# Fitting a helical minibinder to cytochrome c

This site on cytochrome c from Pseudomonadota posed an awkward chemical problem. Much of it lay in loops, where small polar side chains and exposed backbone were mixed with a few nonpolar groups and acidic residues. A binder covering such a surface has to gain enough from packing and polar pairing to pay for the water it displaces.

Target sequence: MQASLRISVVFCALAAAQIASAQDRSSIGAGAEVYQTHCAACHGERLVNTGSTFDLRRLRADERPRFDKATKEGKGQMPAWGGVLSAEEFDQLWAYVRSKADD

Starting minibinder, 93 residues: SPEEFYREVMKELPKAISKALRTGTREATREAVRVARRRRAPALLRELLEMYLRHWENGRRNAEEEGGRQGRRAAAYARRMIRILRRLLRLLA

Backbone model:
């Protein structure tokens, strides 16, 4: 009886972790599509920097506010995306950038 | 409203431009111009293309100054982007 309860709790925890991992991969995949549509023309395919822009792989994990300000308000010749992309799309884009980050 | 127009165009038009840049085909470049005209946004397409050209011209120059194998690869990539963008501008004219 105690062994059966412990096994059931472990199975539920493992299932929850697998669901969270699938949601993370889904967000990264959706972020890659947002990036390909709106960012890659200037920032390079799959975040491979070509020297014409800031290398997004150098953003640190704690720099989400810097990322948000630049993308939502624009910076230099980069257009403002805050009126175009949804909050969810910005989250997905950040997840994609973080999946390739140098740190 | 004007804000909705801009939002709808900016969701669709960059997608068509990105496909033209990725594939380099005549079909994709014509489609990007058709999207811009269907959305009544040829001036916005021209502004985007000119912005992209400035970025890639700068990128080409920097890659040529860098030199070496990586510089040559980056310069070749930039030249490809510039060719496609100029084709788009010619079709839009």
């Amino acid at each position: 009886m105690q062994a059966s309860l412990r096994i059931s709790v472990v199975f539920c925890a493992l299932a929850a972790a697998q669901i969270a991992s699938a949601q993370d991969r889904s967000s990264i995949g959706a972020g890659a599509e947002v990036y390909q549509t709106h960012c890659a023309a200037c920032h390079g395919e799959r975040l491979v920097n070509t020297g014409s822009t800031f290398d997004l792989r150098r953003l640190r994990a704690d720099e989400r506010p810097r990322f948000d300000k630049a993308t939502k308000e624009g910076k230099g010749q980069m257009p403002a995306w805050g009126g175009v992309l949804s909050a969810e799309e910005f989250d997905q884009l950040w997840a994609y950038v973080r999946s390739k980050a140098d740190d | 409203s004007p804000e909705e127009f801009y939002r709808e165009v900016m969701k669709e038009l960059p997608k068509a431009i990105s496909k033209a840049l990725r594939t380099g085909t005549r079909e994709a470049t014509r489609e990007a111009v058709r999207v811009a005209r269907r959305r009544r946004a040829p001036a916005l397409l021209r502004e985007l293309l000119e912005m992209y050209l400035r970025h890639w011209e700068n990128g080409r120059r920097n890659a040529e100054e860098e030199g070496g194998r990586q510089g040559r690869r980056a310069a070749a990539y930039a030249r490809r982007m510039i060719r496609i963008l100029r084709r788009l501008l010619r079709l839009l004219a």

All structures and outcomes here were computed predictions, and none was measured in a lab. A script chose the replacements, always in the binder, and each trial was compared with the best design so far, the current lead. Replacements came in pairs, so explanations involving a single residue are inferences.

## Trial 1: Arg7Pro and Asn62Glu

Binder Arg7, in helix 1, grazed target Gly83 and Val84, while Asn62, in helix 3, just reached target Gly51. Arg7Pro with Asn62Glu left a weaker predicted binder, and the starting design remained the current lead.

The variant could not be placed reliably on the target. Proline lacks the backbone NH used in helical hydrogen bonds and may have disturbed helix 1, though the added negative charge could also have mattered.

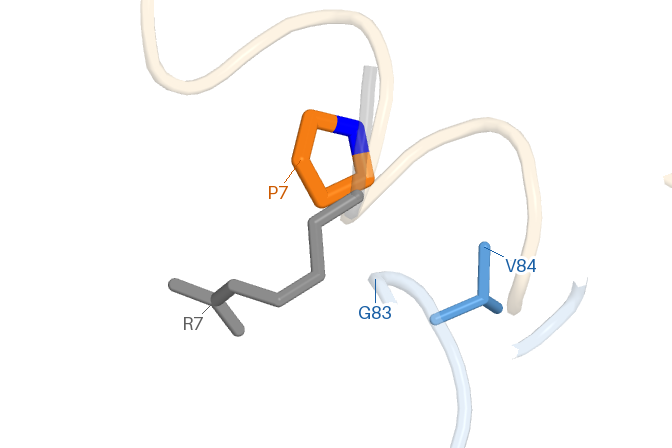
Arg7Pro beside target Gly83 and Val84, with the old side chain gray, the new one orange and target residues blue. Throughout, dashed lines are the polar contacts of just the one model drawn; a bond that most other predictions lack is treated as absent in the text.

## Trial 2: Pro14Ile and Arg54Asp

Binder Pro14, in helix 1, rested against target His38, and Arg54, in helix 3, brushed target Gln77. In the prediction, Pro14Ile with Arg54Asp seemed unfavorable to binding, so neither was kept.

No dependable binding geometry emerged. Branched isoleucine may have fitted poorly, or aspartate, which reversed a charge and is a poor helix former, may have unsettled helix 3.

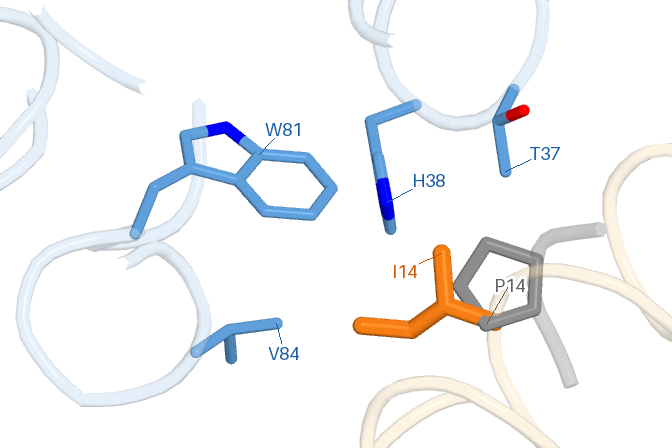
Pro14Ile with target Thr37, His38, Trp81 and Val84.

## Trial 3: Lys15Trp and Tyr77Glu

Binder Lys15, in helix 1, lay against target Thr37, and Tyr77, in helix 4, covered target Thr50. The computed effect of Lys15Trp with Tyr77Glu on binding was unfavorable, and the pair was dropped.

The complex was too uncertain to show new contacts. Exchanging a ring for a carboxylate plausibly cost packing, although tryptophan's bulk was another suspect.

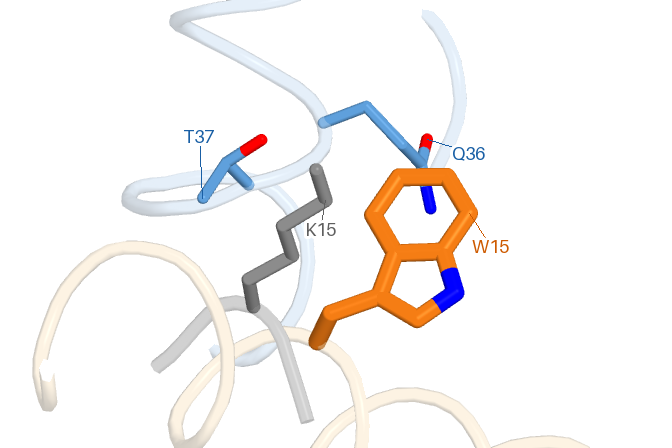
Lys15Trp near target Gln36 and Thr37.

## Trial 4: Met10Gln and Tyr52His

Binder Met10, in helix 1, nestled against target Trp81 and Val84, while Tyr52, in helix 3, met target Ala41 and Cys42. With Met10Gln and Tyr52His, the binder was predicted to hold the target more loosely, and the current lead stood.

The variant's placement was unresolved. Both replacements offered more polar side chains to largely nonpolar patches, probably making burial less rewarding.

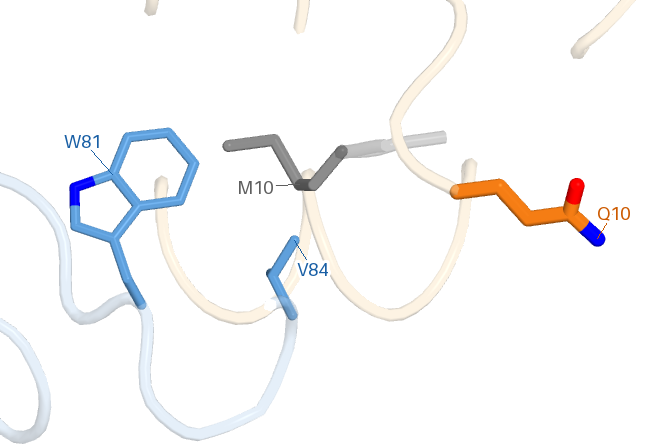
Met10Gln, overlaid on the earlier design's pose, with target Trp81 and Val84.

## Trial 5: His55Phe and Ala74Arg

Binder His55, in helix 3, contacted target Cys42, and Ala74, in helix 4, scarcely reached target Thr50. His55Phe with Ala74Arg seemed to help predicted binding greatly, and this variant became the current lead.

Phe55 spread across target Cys42, Ser52, Thr53 and Gln77, while Arg74 lay against target Gly51. Binder Asn58 gained a hydrogen bond to target Gln77, though binder Leu21 lost its packing with target Ala41. A phenyl ring is easier to strip of water than histidine, and arginine reaches farther than alanine, so both may have contributed.

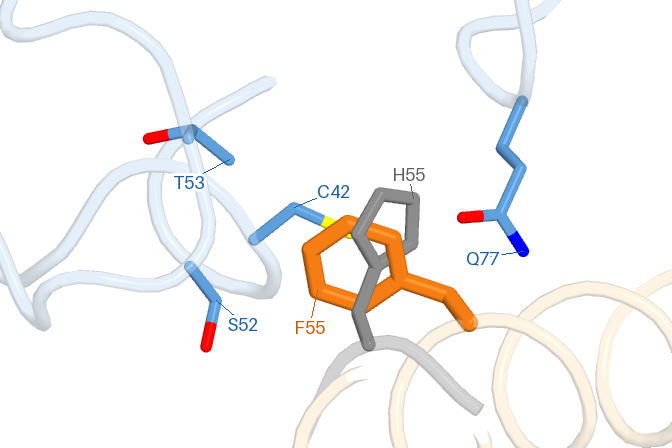
His55Phe among target Cys42, Ser52, Thr53 and Gln77.

## Trial 6: Asn58Asp and Gly59Gln

In binder helix 3, Asn58 packed against and hydrogen-bonded to target Gln77, and Gly59 skimmed target Ser52. Asn58Asp with Gly59Gln left a much weaker predicted binder, which was set aside.

No trustworthy complex was obtained. Aspartate's charged side chain cannot donate a hydrogen bond as asparagine's can, and glutamine may have crowded the target loop.

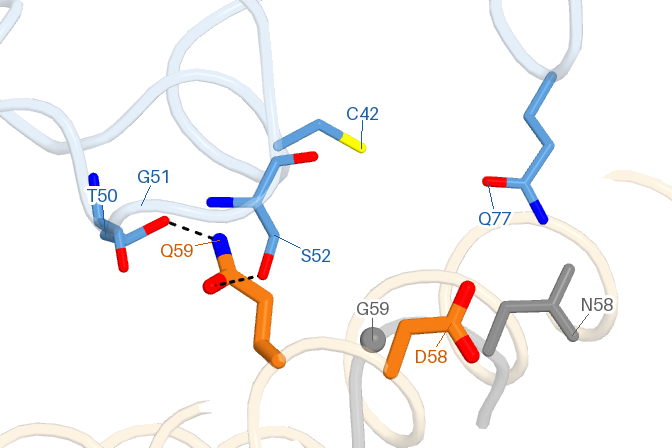
Gly59Gln and Asn58Asp with target Cys42, Thr50, Gly51, Ser52 and Gln77.

## Trial 7: Arg22Tyr and Arg74Ser

Binder Arg22, in helix 1, leaned on target Glu45, and binder Arg74 on target Gly51. Placed in the current lead, Arg22Tyr and Arg74Ser seemed strongly unfavorable to modelled binding and were not retained.

Tyr22 still met target Glu45, and Ser74 hydrogen-bonded to the backbone of target Thr50. Binder Leu21 and Trp56 even gained packing with target Ala41 and Cys42, respectively. These contacts did not explain the decline, though removing two positive charges, one beside a glutamate, might have.

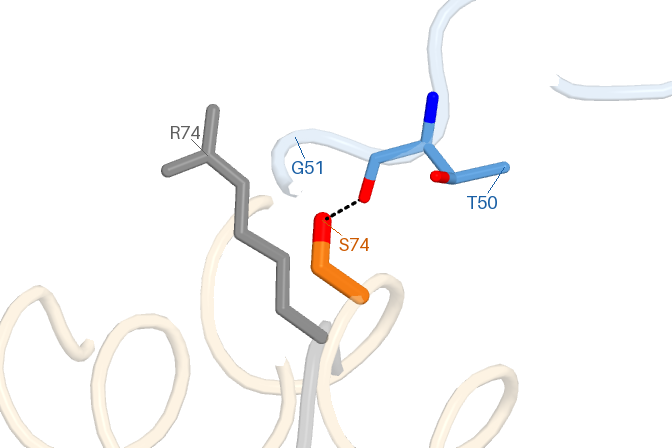
Arg74Ser beside target Thr50 and Gly51.

## Trial 8: Pro14His and Gly59His

Binder Pro14 now sat against target Thr37 and His38, while binder Gly59 lightly touched target Ser52. The computed effect of Pro14His with Gly59His was highly unfavorable, leaving the current lead unchanged.

The binder found no convincing position. A rigid, polar ring may have been hard to accommodate at either site, especially where glycine had needed so little room.

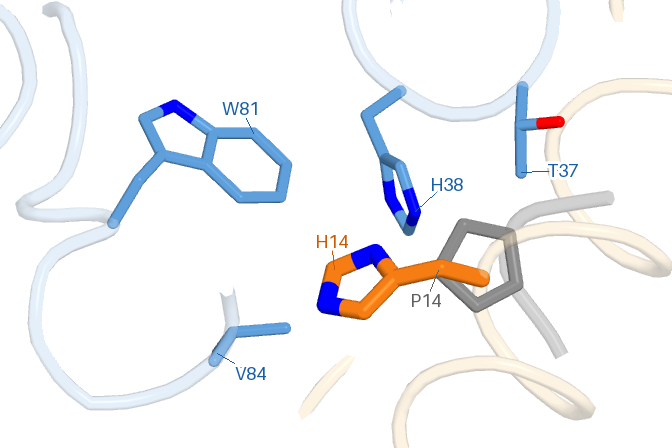
Pro14His with target Thr37, His38, Trp81 and Val84.

## Trial 9: Phe5Arg and Leu88Ala

Neither binder Phe5, in helix 1, nor Leu88, in helix 4, touched the target consistently. With Phe5Arg and Leu88Ala, the binder was predicted to bind more tightly, and both were carried forward.

The new residues made no steady target contact either. Elsewhere, binder Trp56 gained packing with target Thr50, and binder Met10 lost it with target Trp81. The contacts gave no clear explanation, although the helices may have settled differently.

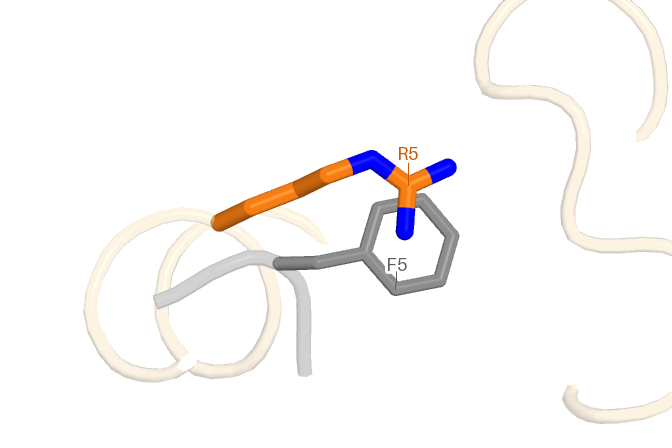
Phe5Arg, with no target residue near enough to draw.

## Trial 10: Phe55Met and Arg74Glu

Binder Phe55 covered target Cys42, Ser52, Thr53 and Gln77, while binder Arg74 lay against target Gly51 and hydrogen-bonded to its backbone. Phe55Met with Arg74Glu seemed to hurt predicted binding severely, and both were discarded.

The resulting interface was uncertain. Flexible methionine probably substituted poorly for a flat ring, and glutamate both reversed arginine's charge and removed its side-chain hydrogen bond donors.

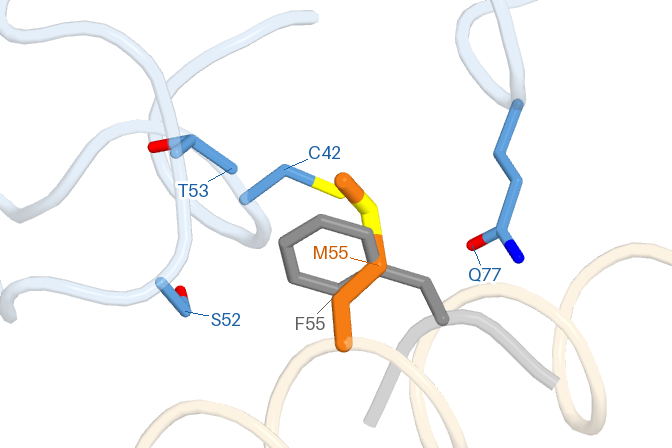
Phe55Met among target Cys42, Ser52, Thr53 and Gln77.

## Trial 11: Met10Asp and Trp56Tyr

Binder Met10 contacted target Val84. Trp56, in binder helix 3, rested on target Thr50 and hydrogen-bonded to the backbone of target Ala41. Met10Asp with Trp56Tyr left a far weaker predicted binder, so the current lead stayed.

No reliable arrangement was found. Burying a carboxylate against valine would be costly, and tyrosine may not have reproduced the indole's shape and hydrogen bond geometry.

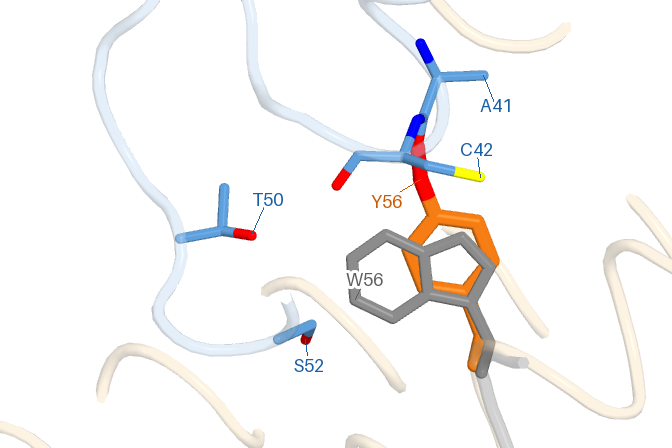
Trp56Tyr with target Ala41, Cys42, Thr50 and Ser52.

## Trial 12: Lys11Phe and Phe55His

Binder Lys11, in helix 1, formed a salt bridge with target Glu89, and binder Phe55 occupied the patch around target Cys42. Lys11Phe with Phe55His appeared very unfavorable to computed binding, and neither was adopted.

New contacts could not be assigned with confidence. Phenylalanine cannot form a salt bridge, and restoring histidine may have undone part of the gain from trial 5.

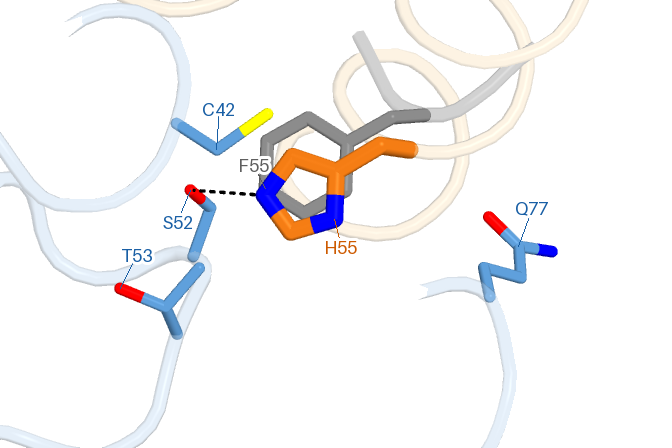
Phe55His among target Cys42, Ser52, Thr53 and Gln77.

## Trial 13: Arg7Tyr and Lys15Tyr

Binder Arg7 now lay against target Val84, while binder Lys15 only brushed target Thr37. The predicted effect of Arg7Tyr with Lys15Tyr was sharply unfavorable, and the pair was dropped.

The binding mode became unclear. Stiff rings may have fitted less readily than flexible chains, or the lost positive charge may have mattered.

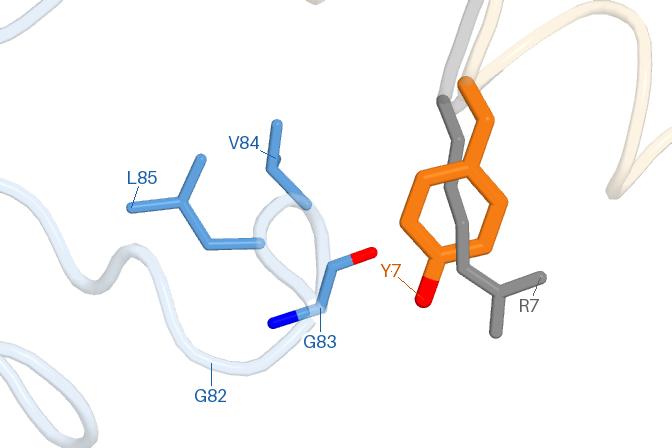
Arg7Tyr, overlaid on the earlier design's pose, with target Gly82, Gly83, Val84 and Leu85.

## Trial 14: Lys11Arg and Arg74Ala

Binder Lys11 paired with target Glu89, and binder Arg74 engaged the backbone of target Gly51. With Lys11Arg and Arg74Ala, the binder was expected to bind more loosely, so the current lead held.

Arg11 preserved the salt bridge, but Ala74 merely grazed target Thr50. Binder Met10 and Trp56 gained packing with target Trp81 and Ser52, respectively. Since the charge pair survived, losing arginine's reach to the target loop was the likelier cause.

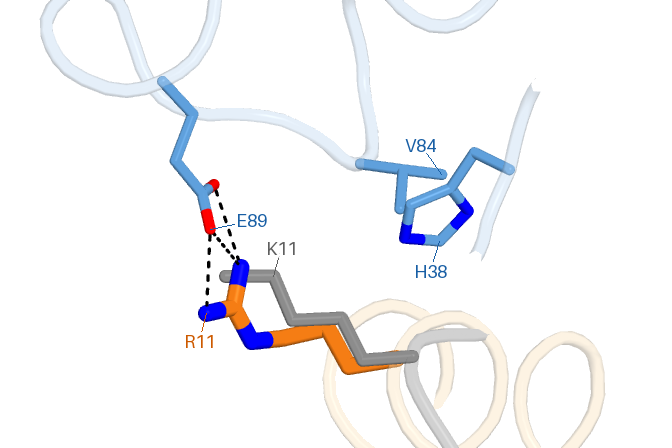
Lys11Arg with target His38, Val84 and Glu89.

## Trial 15: Leu21Lys and Met51Tyr

Binder Leu21, in helix 1, hardly reached target Ala41, and Met51, in helix 3, sat on target Pro79. Leu21Lys with Met51Tyr seemed to hurt modelled binding badly, and neither was kept.

The variant had no well-defined placement. Lysine may have brought charge into a nonpolar spot, while tyrosine may have conformed to the proline less easily than methionine.

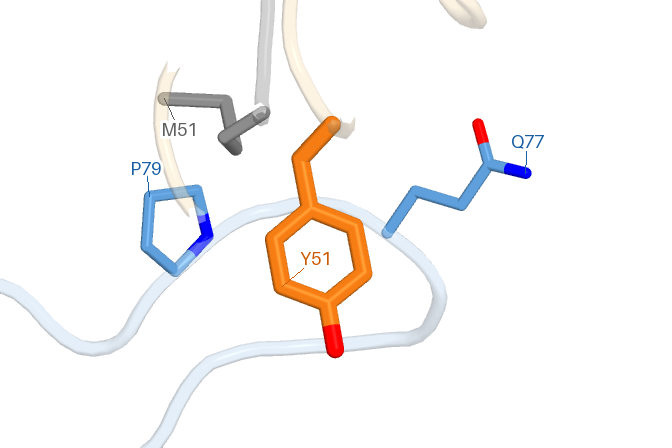
Met51Tyr beside target Gln77 and Pro79.

## Trial 16: Pro14Met and Leu21Phe

Binder Pro14 contacted target Thr37 and His38, while binder Leu21 made only glancing contact with target Ala41. Pro14Met with Leu21Phe left a stronger predicted binder, which became the current lead.

Met14 kept proline's partners and added target Trp81, and Phe21 settled against target Ala41. Binder Arg7 gained packing with target Gly83, binder Ser18 traded its hydrogen bonds to target Gln36 for packing with target Thr37, and binder Arg22 lost its packing with target Glu45. Fuller nonpolar coverage probably outweighed those losses, and removing proline may also have steadied helix 1.

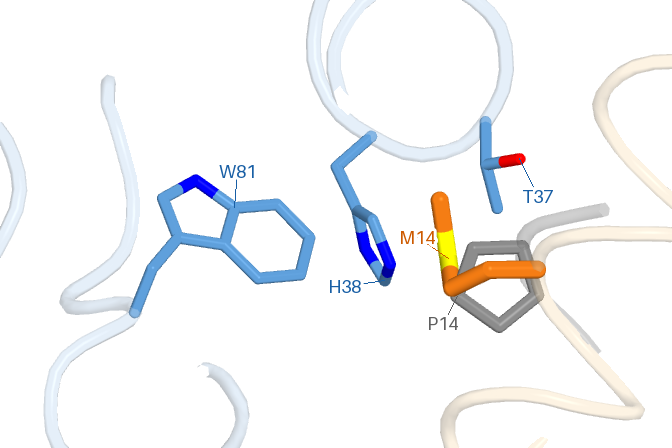
Pro14Met with target Thr37, His38 and Trp81.

## Trial 17: Met14Ser and Gly59Ala

Binder Met14 spanned target Thr37, His38 and Trp81, and binder Gly59 skimmed target Ser52. Met14Ser with Gly59Ala seemed about neutral for predicted binding, so the current lead was retained.

Ser14 only brushed target Thr37 and His38, and Ala59 touched target Ser52 just as lightly. Binder Ser18 regained its hydrogen bonds to target Gln36, and the backbone of binder Arg54 formed one with target Gln77. Either these bonds and alanine's preference for helices compensated, or methionine's packing had contributed little.

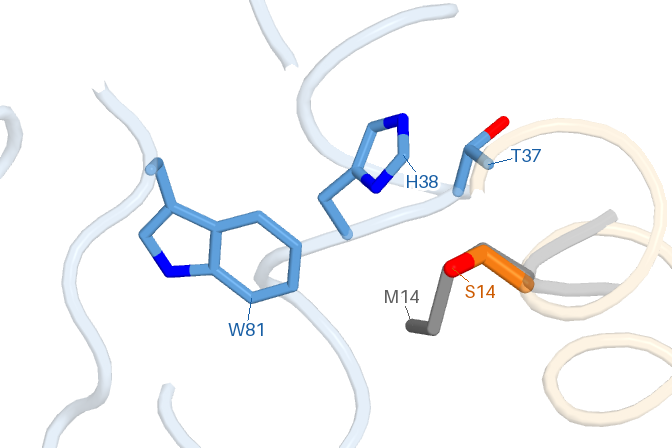
Met14Ser with target Thr37, His38 and Trp81.

## Trial 18: Ser18Asn and Tyr77Ser

Binder Ser18, in helix 1, rested against target Thr37, and binder Tyr77 against target Thr50. The computed effect of Ser18Asn with Tyr77Ser was strongly unfavorable, and both were rejected.

Asn18 hydrogen-bonded to the backbone of target Thr37, but Ser77 had no lasting target contact. Binder Lys11 and Phe55 also lost packing with target Val84 and Ser52, respectively. The new bond apparently could not repay the lost packing.

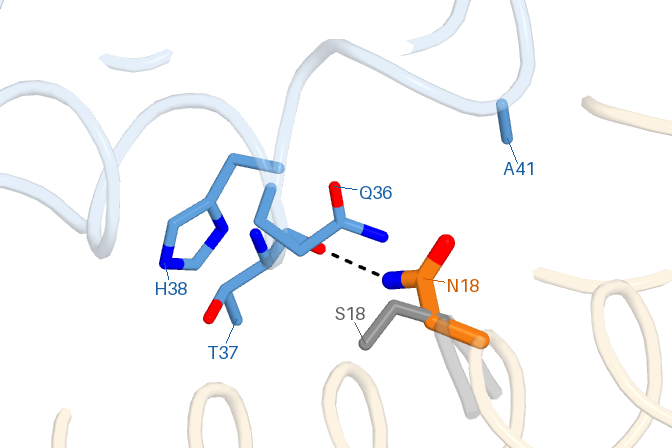
Ser18Asn with target Gln36, Thr37, His38 and Ala41.

## What the target wanted from a binder

The best design came from trial 16 and carried Phe5Arg, Pro14Met, Leu21Phe, His55Phe, Ala74Arg and Leu88Ala. It was predicted to bind far better than the start, with a confidently modelled interface.

Final sequence: SPEERYREVMKELMKAISKAFRTGTREATREAVRVARRRRAPALLRELLEMYLRFWENGRRNAEEEGGRQGRRRAAYARRMIRILRRALRLLA

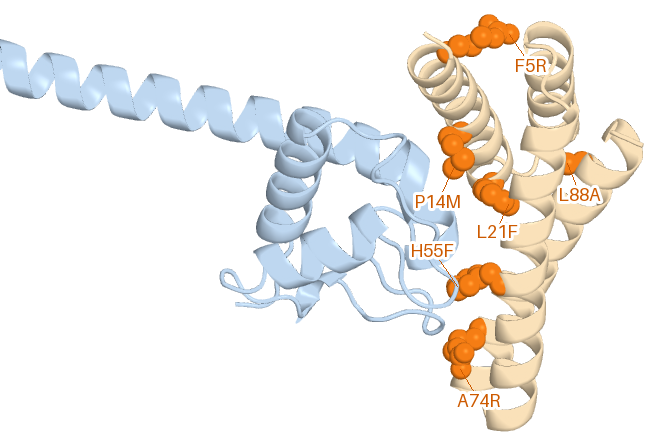
The whole final complex, with the target pale blue, the binder pale orange and side chains that differ from the start as orange spheres.

The predictions favored aromatic side chains over the target's small residues. Binder Phe55 covered target Cys42, Ser52, Thr53 and Gln77, binder Phe21 and Tyr52 shared target Ala41, and binder Trp56 and Tyr77 met target Ser52 and Thr50, respectively. Flexible nonpolar chains suited binder positions 10 and 51, against target Val84 and Pro79. Long, positive side chains were favored at binder position 7 near target Gly83 and Val84, at 11 for the salt bridge with target Glu89, and at 74 to reach target Gly51.

Binder position 14 appeared to accept methionine or serine, and position 59 glycine or alanine. With the caveat that replacements were paired, the predictions argued against bulk at binder position 59, polar or charged groups at 10 and 21, rings at 7 and 15, and giving up Phe55, Arg74 or Tyr77.